# A minibinder for a bacterial regulatory protein

The target is a bacterial regulatory protein.

Target sequence: MRQKLLHTGFSNYVLIDKIIAIMNSDSAPVKRMIINGKKDGNVLDVTHGRKTKSVIVLENRQLLLSAINTDKLAERISKELIVSREEEGKNV

Starting binder: DEREEFVRRVRELLRLLAELVGDDEEFRPEPEPDPDDGDFRLTFTAADSKDKRAILRANKDGLLTIDFPDGDEPFTLTTRAANIDRFIEVLQ

The two are predicted to dock like this:
């Protein structure tokens, strides 16, 4: 299995295998997760001062804050999953 | 049964997300017809507030989305089925 990367903004990349979930940043549960993550030192902010549009949950409990909206991130992840599924299906 | 186990895991995830904002909500799945076009959809409703829904969809690209359309701020979560247990761990 090849490692695939997600561009999260400003030349920051994350291994897709390390991503548990992505969420829009405007809801009360997500705002609570960010507050708790900041208390625990678990927030990686890669927005470069722009408005946070999405929160990426990583398997190590870290939260990555991105200025890219969730629809674009999901589209990028989906493209990588389709490619990976096709390569595995051709593995004879 | 694998379907009942999957539903149980999703219900636990939904409960933990509600707990983040001080709610103690129990979500229950509703029966739904299978879509003809390959989309999968399962709706969960809160037992105490039937106007609160969590709508789970599996898209053709291999991702799961859970939409919470019934709040002041719409909330969308994107994940993979294999990551649901990991997400539950992060929220605990």

All structures and outcomes here are computed rather than measured, and real binding may differ.

## The paired strand

The first variant changes binder threonine 76 to phenylalanine and threonine 78 to lysine. This form is predicted to perform far better than the starting design. Both positions sit on a strand whose backbone pairs with target Asn24 and Ile22, and those hydrogen bonds persist. Phe76 adds contact with target Asn24 and Thr70, while Lys78 reaches target Thr70 and Ala74. The larger side chains probably cover surface the threonines leave exposed, though their separate contributions are unknown. Both mutations carry forward, making this the current lead.

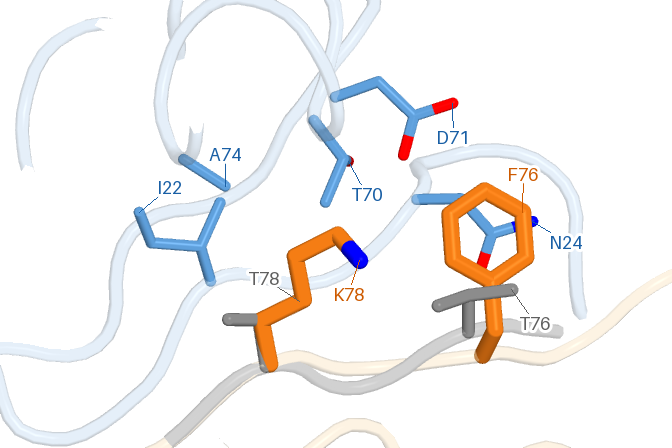
Binder threonine 76 to phenylalanine and threonine 78 to lysine near target Asn24, Thr70 and Ala74, with old side chains gray, new ones orange and target residues blue. Only one of the repeated predictions is pictured each time, with dashes for its possible hydrogen bonds; a bond that most other predictions lack is treated as absent in the text.

## The helices and the loop at position 61

Changing binder leucine 20 to aspartate and arginine 86 to lysine is predicted to strongly disfavor binding relative to the current lead. Leu20, in the first helix, rests against target Pro29, Arg32 and Met33; aspartate, short and charged, holds none of these largely nonpolar contacts. In the second helix, Lys86 keeps the salt bridge to target Glu59 but loses arginine's hydrogen bond to the backbone of target Asp17. Neither mutation is kept.

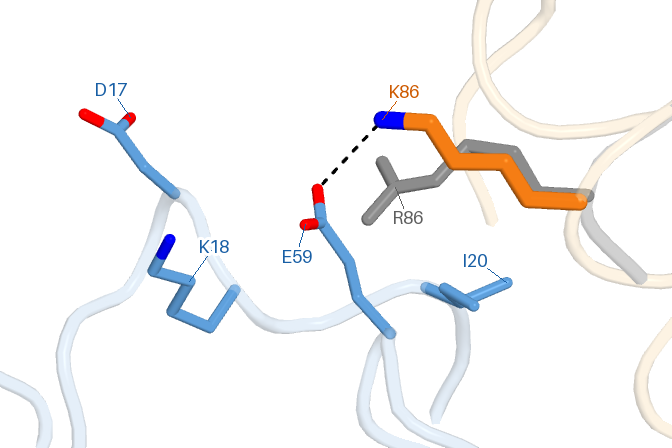
Binder arginine 86 to lysine, with target Asp17, Ile20 and Glu59.

The variant with binder aspartate 61 to asparagine and arginine 86 to asparagine performs far worse than the current lead in the prediction. Loop residue 61 gives up its hydrogen bond to target Ser78 and only grazes the helix there. Asn86 still meets target Ile20, but, shorter and uncharged, it loses the links to target Glu59 and Asp17. Either loss could matter, and both mutations are dropped.

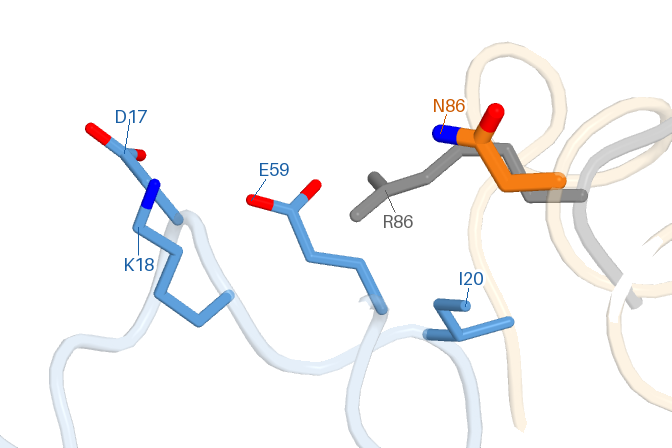
Binder arginine 86 to asparagine, with target Asp17, Ile20 and Glu59.

Substituting binder valine 21 to isoleucine and phenylalanine 87 to tryptophan sharply reduces predicted affinity. Ile21 keeps target Pro29 and hydrogen-bonds to target Arg32 through its backbone, but loses target Ala28. Trp87 adds target Val57 to its existing partners, Ile20 and Ala21. Meanwhile binder Leu20 and Phe75 lose contacts, suggesting that the extra bulk displaces neighbors. The lead is unchanged.

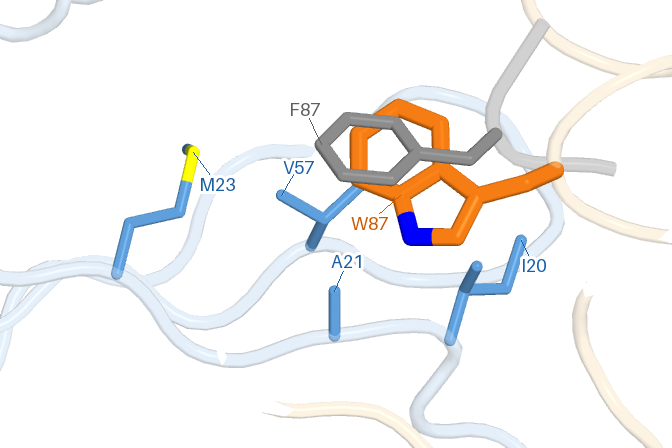
Binder phenylalanine 87 to tryptophan, with target Ile20, Ala21 and Val57.

## The hydrophobic face

According to the model, binder leucine 17 to isoleucine with leucine 77 to asparagine greatly decreases binding. The binder can no longer be placed reliably, so the new contacts are unknown. In the lead, Leu17 on the first helix only brushes target Pro29, whereas Leu77 on the paired strand lies against target Met23. A polar amide may suit that nonpolar partner poorly, though the helix mutation could also contribute. Both are discarded.

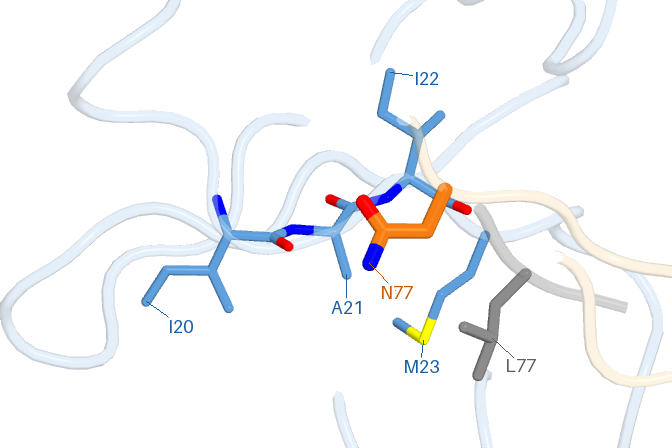
Binder leucine 77 to asparagine, overlaid on the earlier design's pose, with target Ala21 and Met23.

The form with binder valine 90 to leucine and leucine 91 to valine is predicted to perform far worse than the current lead. Its placement is also uncertain. At the end of the lead's second helix, Val90 contacts target Arg61 and Leu91 meets target Met33. The swap preserves composition, so side-chain shape and reach probably matter here. It is not retained.

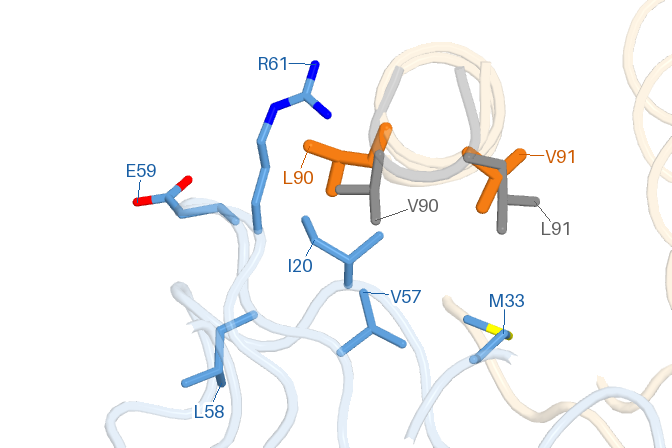
Binder valine 90 to leucine and leucine 91 to valine, with target Met33, Val57 and Arg61.

Changing binder leucine 20 to isoleucine and phenylalanine 87 to leucine disfavors binding in the model. Ile20 keeps target Met33 and makes a backbone hydrogen bond to target Arg32, but no longer nestles against Arg32 or Pro29. Leu87 retains target Ile20 and Ala21 with a smaller side chain. Preserving hydrophobicity appears insufficient, and the lead stays.

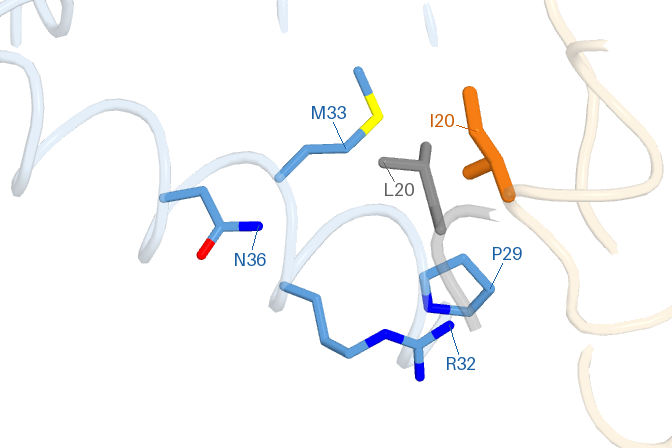
Binder leucine 20 to isoleucine, with target Pro29, Arg32 and Met33.

## Charged positions and the strand's side chains

The variant with binder lysine 78 to glutamate and glutamate 89 to arginine is expected to perform far worse than the current lead. Glu78 keeps the strand pairing but loses target Thr70 and Ala74; its charge may be unwelcome near target Asp71. Arg89 preserves the backbone hydrogen bond to target Arg61, although it puts like charges close together. Neither reversal is kept.

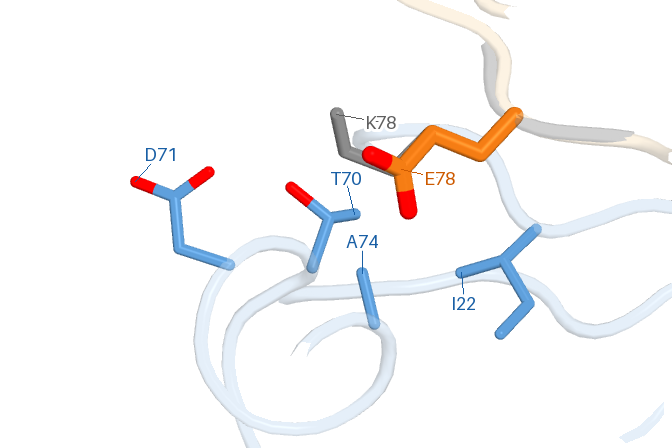
Binder lysine 78 to glutamate, with target Thr70, Asp71 and Ala74.

Substituting binder aspartate 34 to proline and aspartate 61 to alanine enhances predicted affinity. Loop position 34 has no lasting target contact in either form. Ala61 trades the hydrogen bond to target Ser78 for a snug fit against target Ser78, Leu81 and Ile82, plus a backbone hydrogen bond to target Arg85. Binder Asn59 now bonds to target Ser78 instead. A small nonpolar group plausibly suits this helix face, though proline may also help by stiffening its own loop. Both mutations carry forward into the new lead.

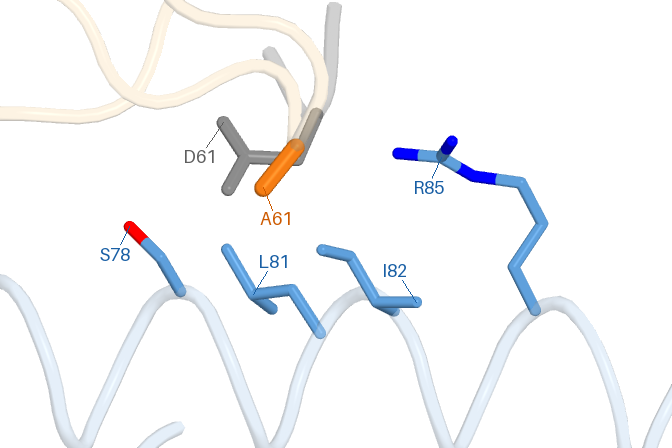
Binder aspartate 61 to alanine, with target Ser78, Leu81, Ile82 and Arg85.

According to the model, binder leucine 77 to isoleucine with lysine 78 to valine decreases binding relative to this lead. Ile77 still meets target Met23, and Val78 keeps the strand pairing and target Ala74 but loses target Thr70. Such branched residues generally suit strands, yet valine's shorter reach may outweigh that benefit. Both are dropped.

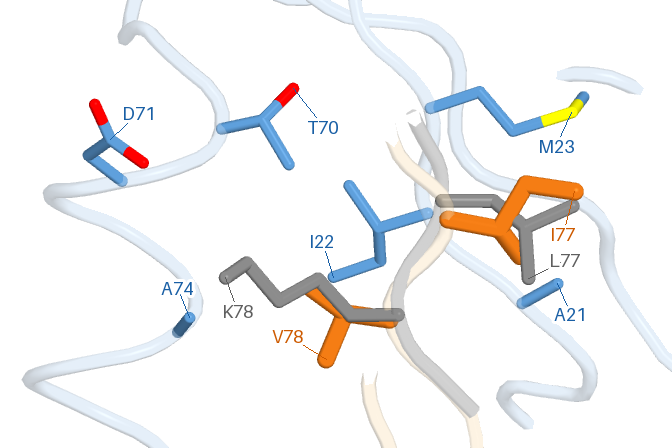
Binder leucine 77 to isoleucine and lysine 78 to valine, with target Met23, Thr70 and Ala74.

## The hydrophobic face and the binder's fold

The form with binder leucine 20 to aspartate and leucine 77 to methionine is predicted to perform far worse than the current lead. Met77 preserves the contact with target Met23. Asp20 touches target Pro29 and bonds to target Arg32 through its backbone, but loses target Met33. Both variants containing Asp20 fare badly, which suggests this patch prefers a nonpolar partner. The lead stands.

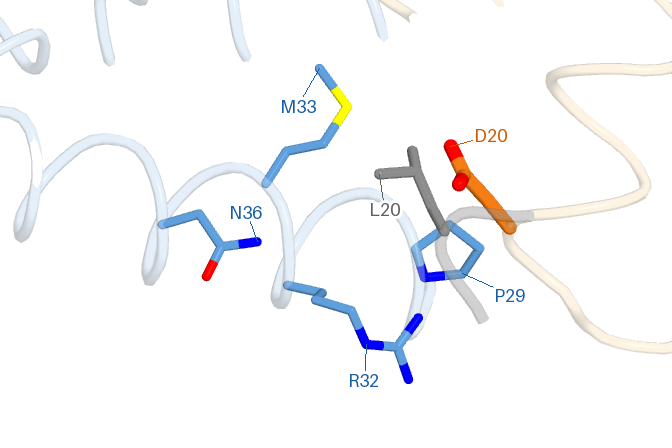
Binder leucine 20 to aspartate, with target Pro29, Arg32 and Met33.

Changing binder leucine 77 to arginine and phenylalanine 87 to asparagine is predicted to strongly disfavor binding. No dependable arrangement of the complex emerges. The original residues cover target Met23, Ile20 and Ala21, and burying a charge and an amide there would probably shed bound water with little compensation. Neither mutation is kept.

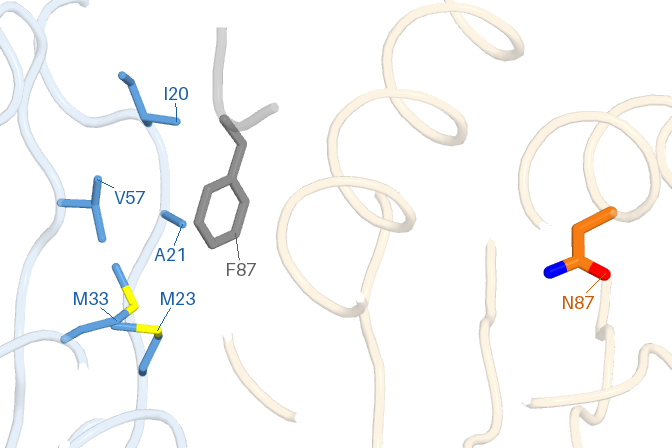
Binder phenylalanine 87 to asparagine, overlaid on the earlier design's pose, with target Ile20, Ala21 and Met23.

The variant with binder valine 7 to leucine and leucine 56 to alanine performs far worse than the current lead in the model. Neither position, in the first helix and third strand respectively, engages the target before or after. Binder Val90 loses its backbone hydrogen bond to target Arg61, but the contacts hardly explain so large a drop; disturbed packing within the binder is one possibility. Both are discarded.

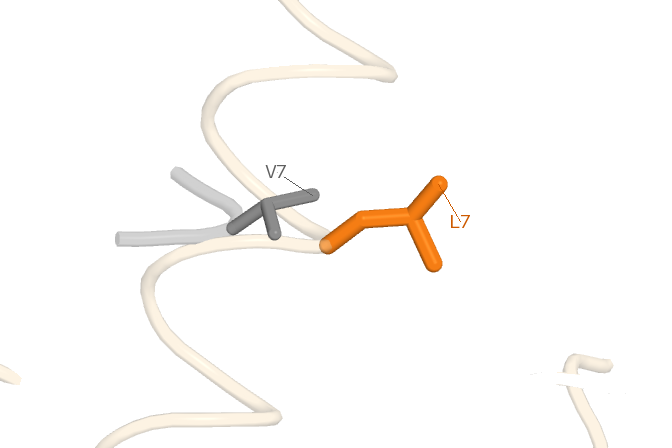
Binder valine 7 to leucine, with no target residue near enough to show.

## The paired strand and its neighbors

Substituting binder phenylalanine 76 to leucine and valine 90 to leucine reduces predicted affinity. Leu76 maintains the backbone bonds to target Asn24 but loses the ring's contacts with target Asn24 and Thr70. Leu90 exchanges target Val57 for Ile20, and binder Glu89 loses its bond to target Arg61. The complex remains defined with Leu90, hinting that Val91 contributed to the earlier uncertain placement. The lead is unchanged.

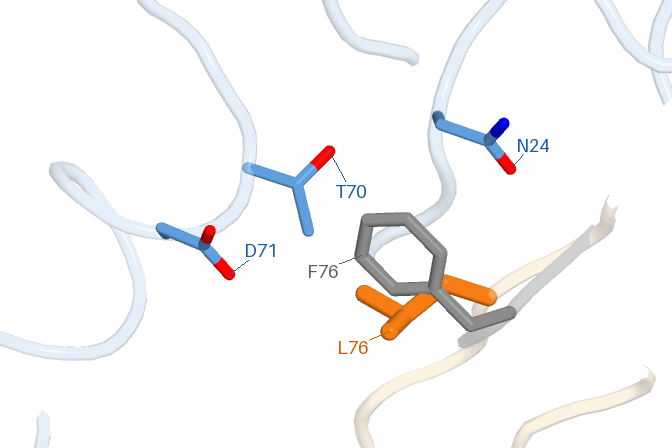
Binder phenylalanine 76 to leucine, with target Asn24 and Thr70.

According to the model, binder glutamate 73 to glutamine with proline 74 to glutamine leaves binding about the same. Glu73 merely skims target Asp26 and Ser27, while Gln73 settles against Ser27. Position 74 bonds to target Asn24 through its backbone either way, which may explain this loop's tolerance. Neither mutation is adopted.

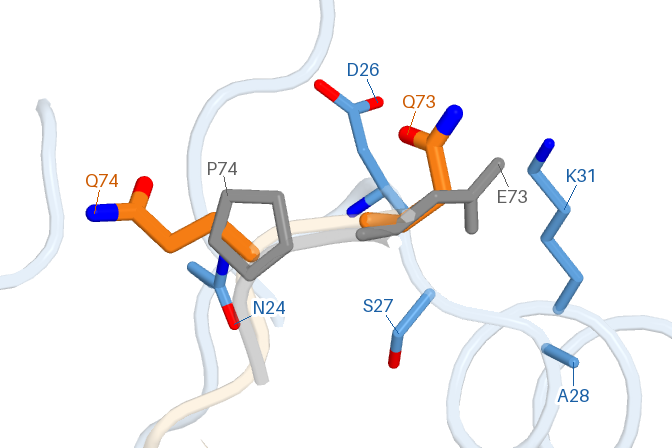
Binder glutamate 73 to glutamine and proline 74 to glutamine, with target Asn24, Asp26 and Ser27.

The form with binder leucine 77 to phenylalanine and lysine 78 to threonine is predicted to perform worse than the current lead. Phe77 meets target Met23 and finds no additional partner. Thr78 keeps the strand pairing but gives up target Thr70 and Ala74. Every replacement for Lys78 loses target Thr70, consistent with a role for its long side chain, though each comes with another mutation. Both are dropped.

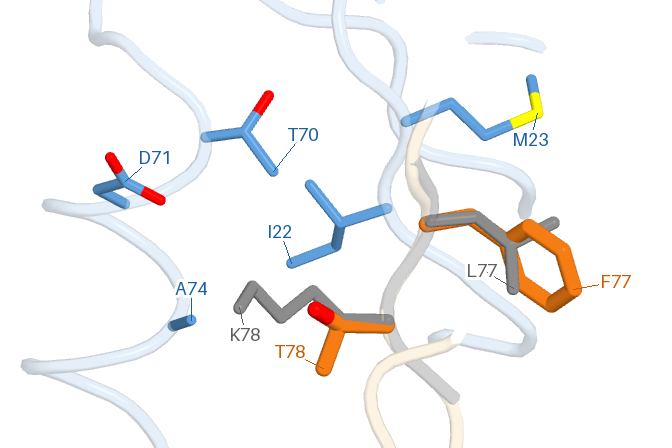
Binder leucine 77 to phenylalanine and lysine 78 to threonine, with target Met23, Thr70 and Ala74.

Changing binder lysine 60 to leucine and threonine 79 to asparagine strongly disfavors binding in the prediction. The model cannot settle on a placement. In the lead, loop residue Lys60 makes a backbone hydrogen bond to target Arg85, while strand residue Thr79 bonds to the backbone of target Ile20 and touches Ala21. Asparagine may not reproduce threonine's combination of hydroxyl and methyl, but the cause is unresolved. The lead stays.

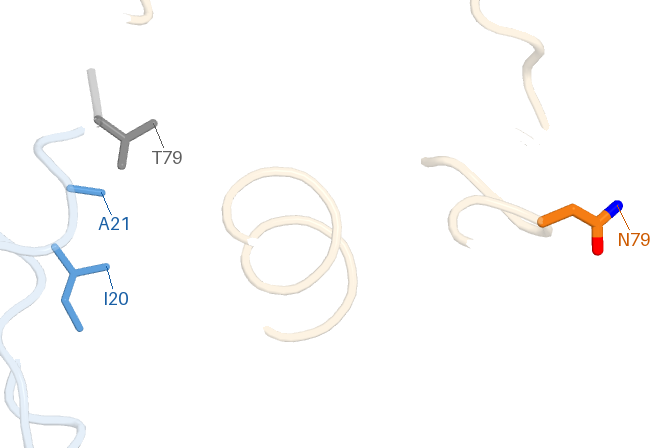
Binder threonine 79 to asparagine, overlaid on the earlier design's pose, with target Ile20 and Ala21.

The variant with binder phenylalanine 75 to leucine and arginine 86 to leucine is expected to perform far worse than the current lead. On the paired strand, Phe75 spans target Ser27, Pro29 and Val30, whereas leucine reaches only Ser27. Leu86 retains target Ile20 but cannot form the salt bridge to target Glu59. Both losses plausibly contribute, and neither mutation is kept.

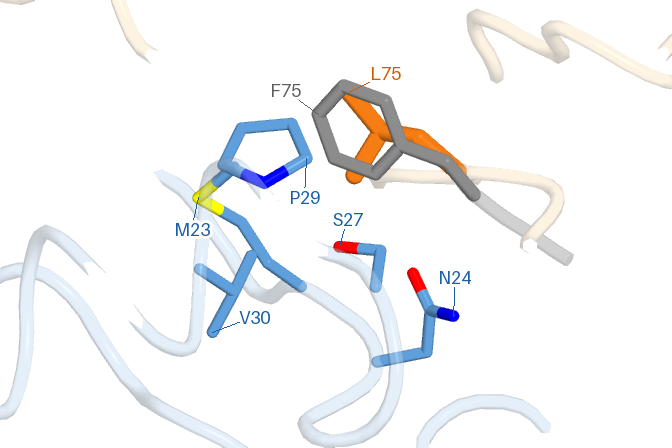
Binder phenylalanine 75 to leucine, with target Ser27, Pro29 and Val30.

Substituting binder glutamate 73 to glutamine and phenylalanine 87 to leucine lowers predicted affinity. Gln73 gains contact with target Ser27 and a hydrogen bond to the backbone of target Ala28. Leu87 keeps target Ile20 and Ala21, but binder Val21 and Phe75 lose contacts nearby. Since Gln73 also appears in a neutral variant, Leu87 is the likelier cause. Both are discarded.

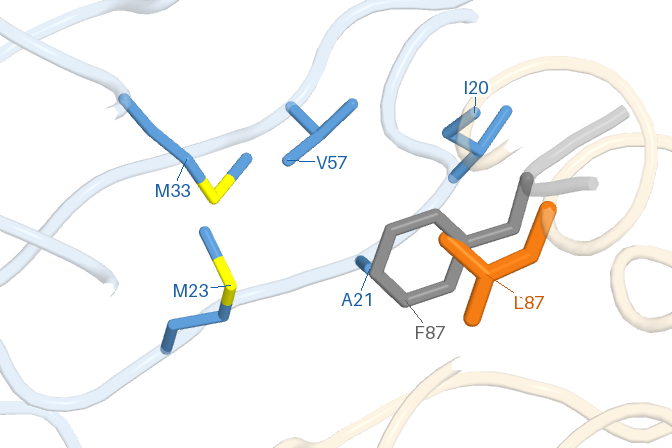
Binder phenylalanine 87 to leucine, with target Ile20, Ala21 and Met23.

## The whole interface

The best design combines aspartate 34 to proline, aspartate 61 to alanine, threonine 76 to phenylalanine and threonine 78 to lysine. It is predicted to perform far better than the starting binder, with a confidently modelled interface.

Final binder: DEREEFVRRVRELLRLLAELVGDDEEFRPEPEPPPDDGDFRLTFTAADSKDKRAILRANKAGLLTIDFPDGDEPFFLKTRAANIDRFIEVLQ

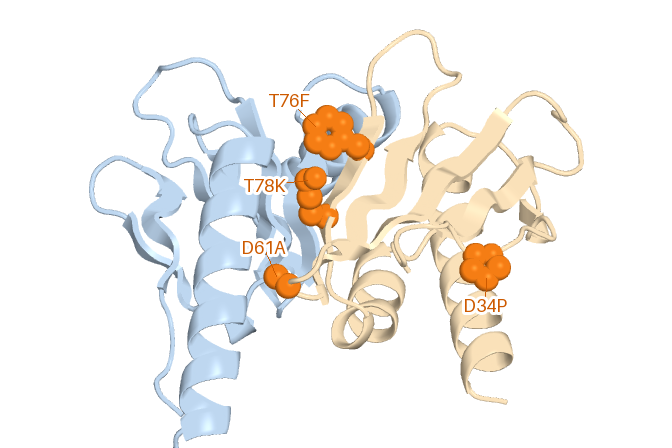
The final complex, with the target pale blue, the binder pale orange and side chains that differ from the start as orange spheres.

The predictions favor a binder strand paired with target Ile22 and Asn24, carrying an aromatic ring at 76 and a long lysine at 78 to reach target Thr70 and Ala74. Binder Thr79 supplies a hydrogen bond to the backbone of target Ile20. They also favor closely fitted nonpolar residues: binder Leu20, Val21 and Phe75 around target Pro29, Leu77 on target Met23, Phe87 over target Ile20 and Ala21, Val90 by target Val57, and Leu91 on target Met33. At the edges, the preferred arrangement has binder Arg86 paired with target Glu59 and a small Ala61 against target Leu81 and Ile82, while binder positions 73 and 74 appear tolerant.

Because mutations come in pairs, preferences at single positions remain inferences. The predictions argue against polar or charged residues at binder positions 20, 77 and 87, a short or acidic residue at 78, and replacing Arg86 or the phenylalanines at 75, 76 and 87. Even modest changes in hydrophobic shape warrant caution, including those in the binder's fold away from the target.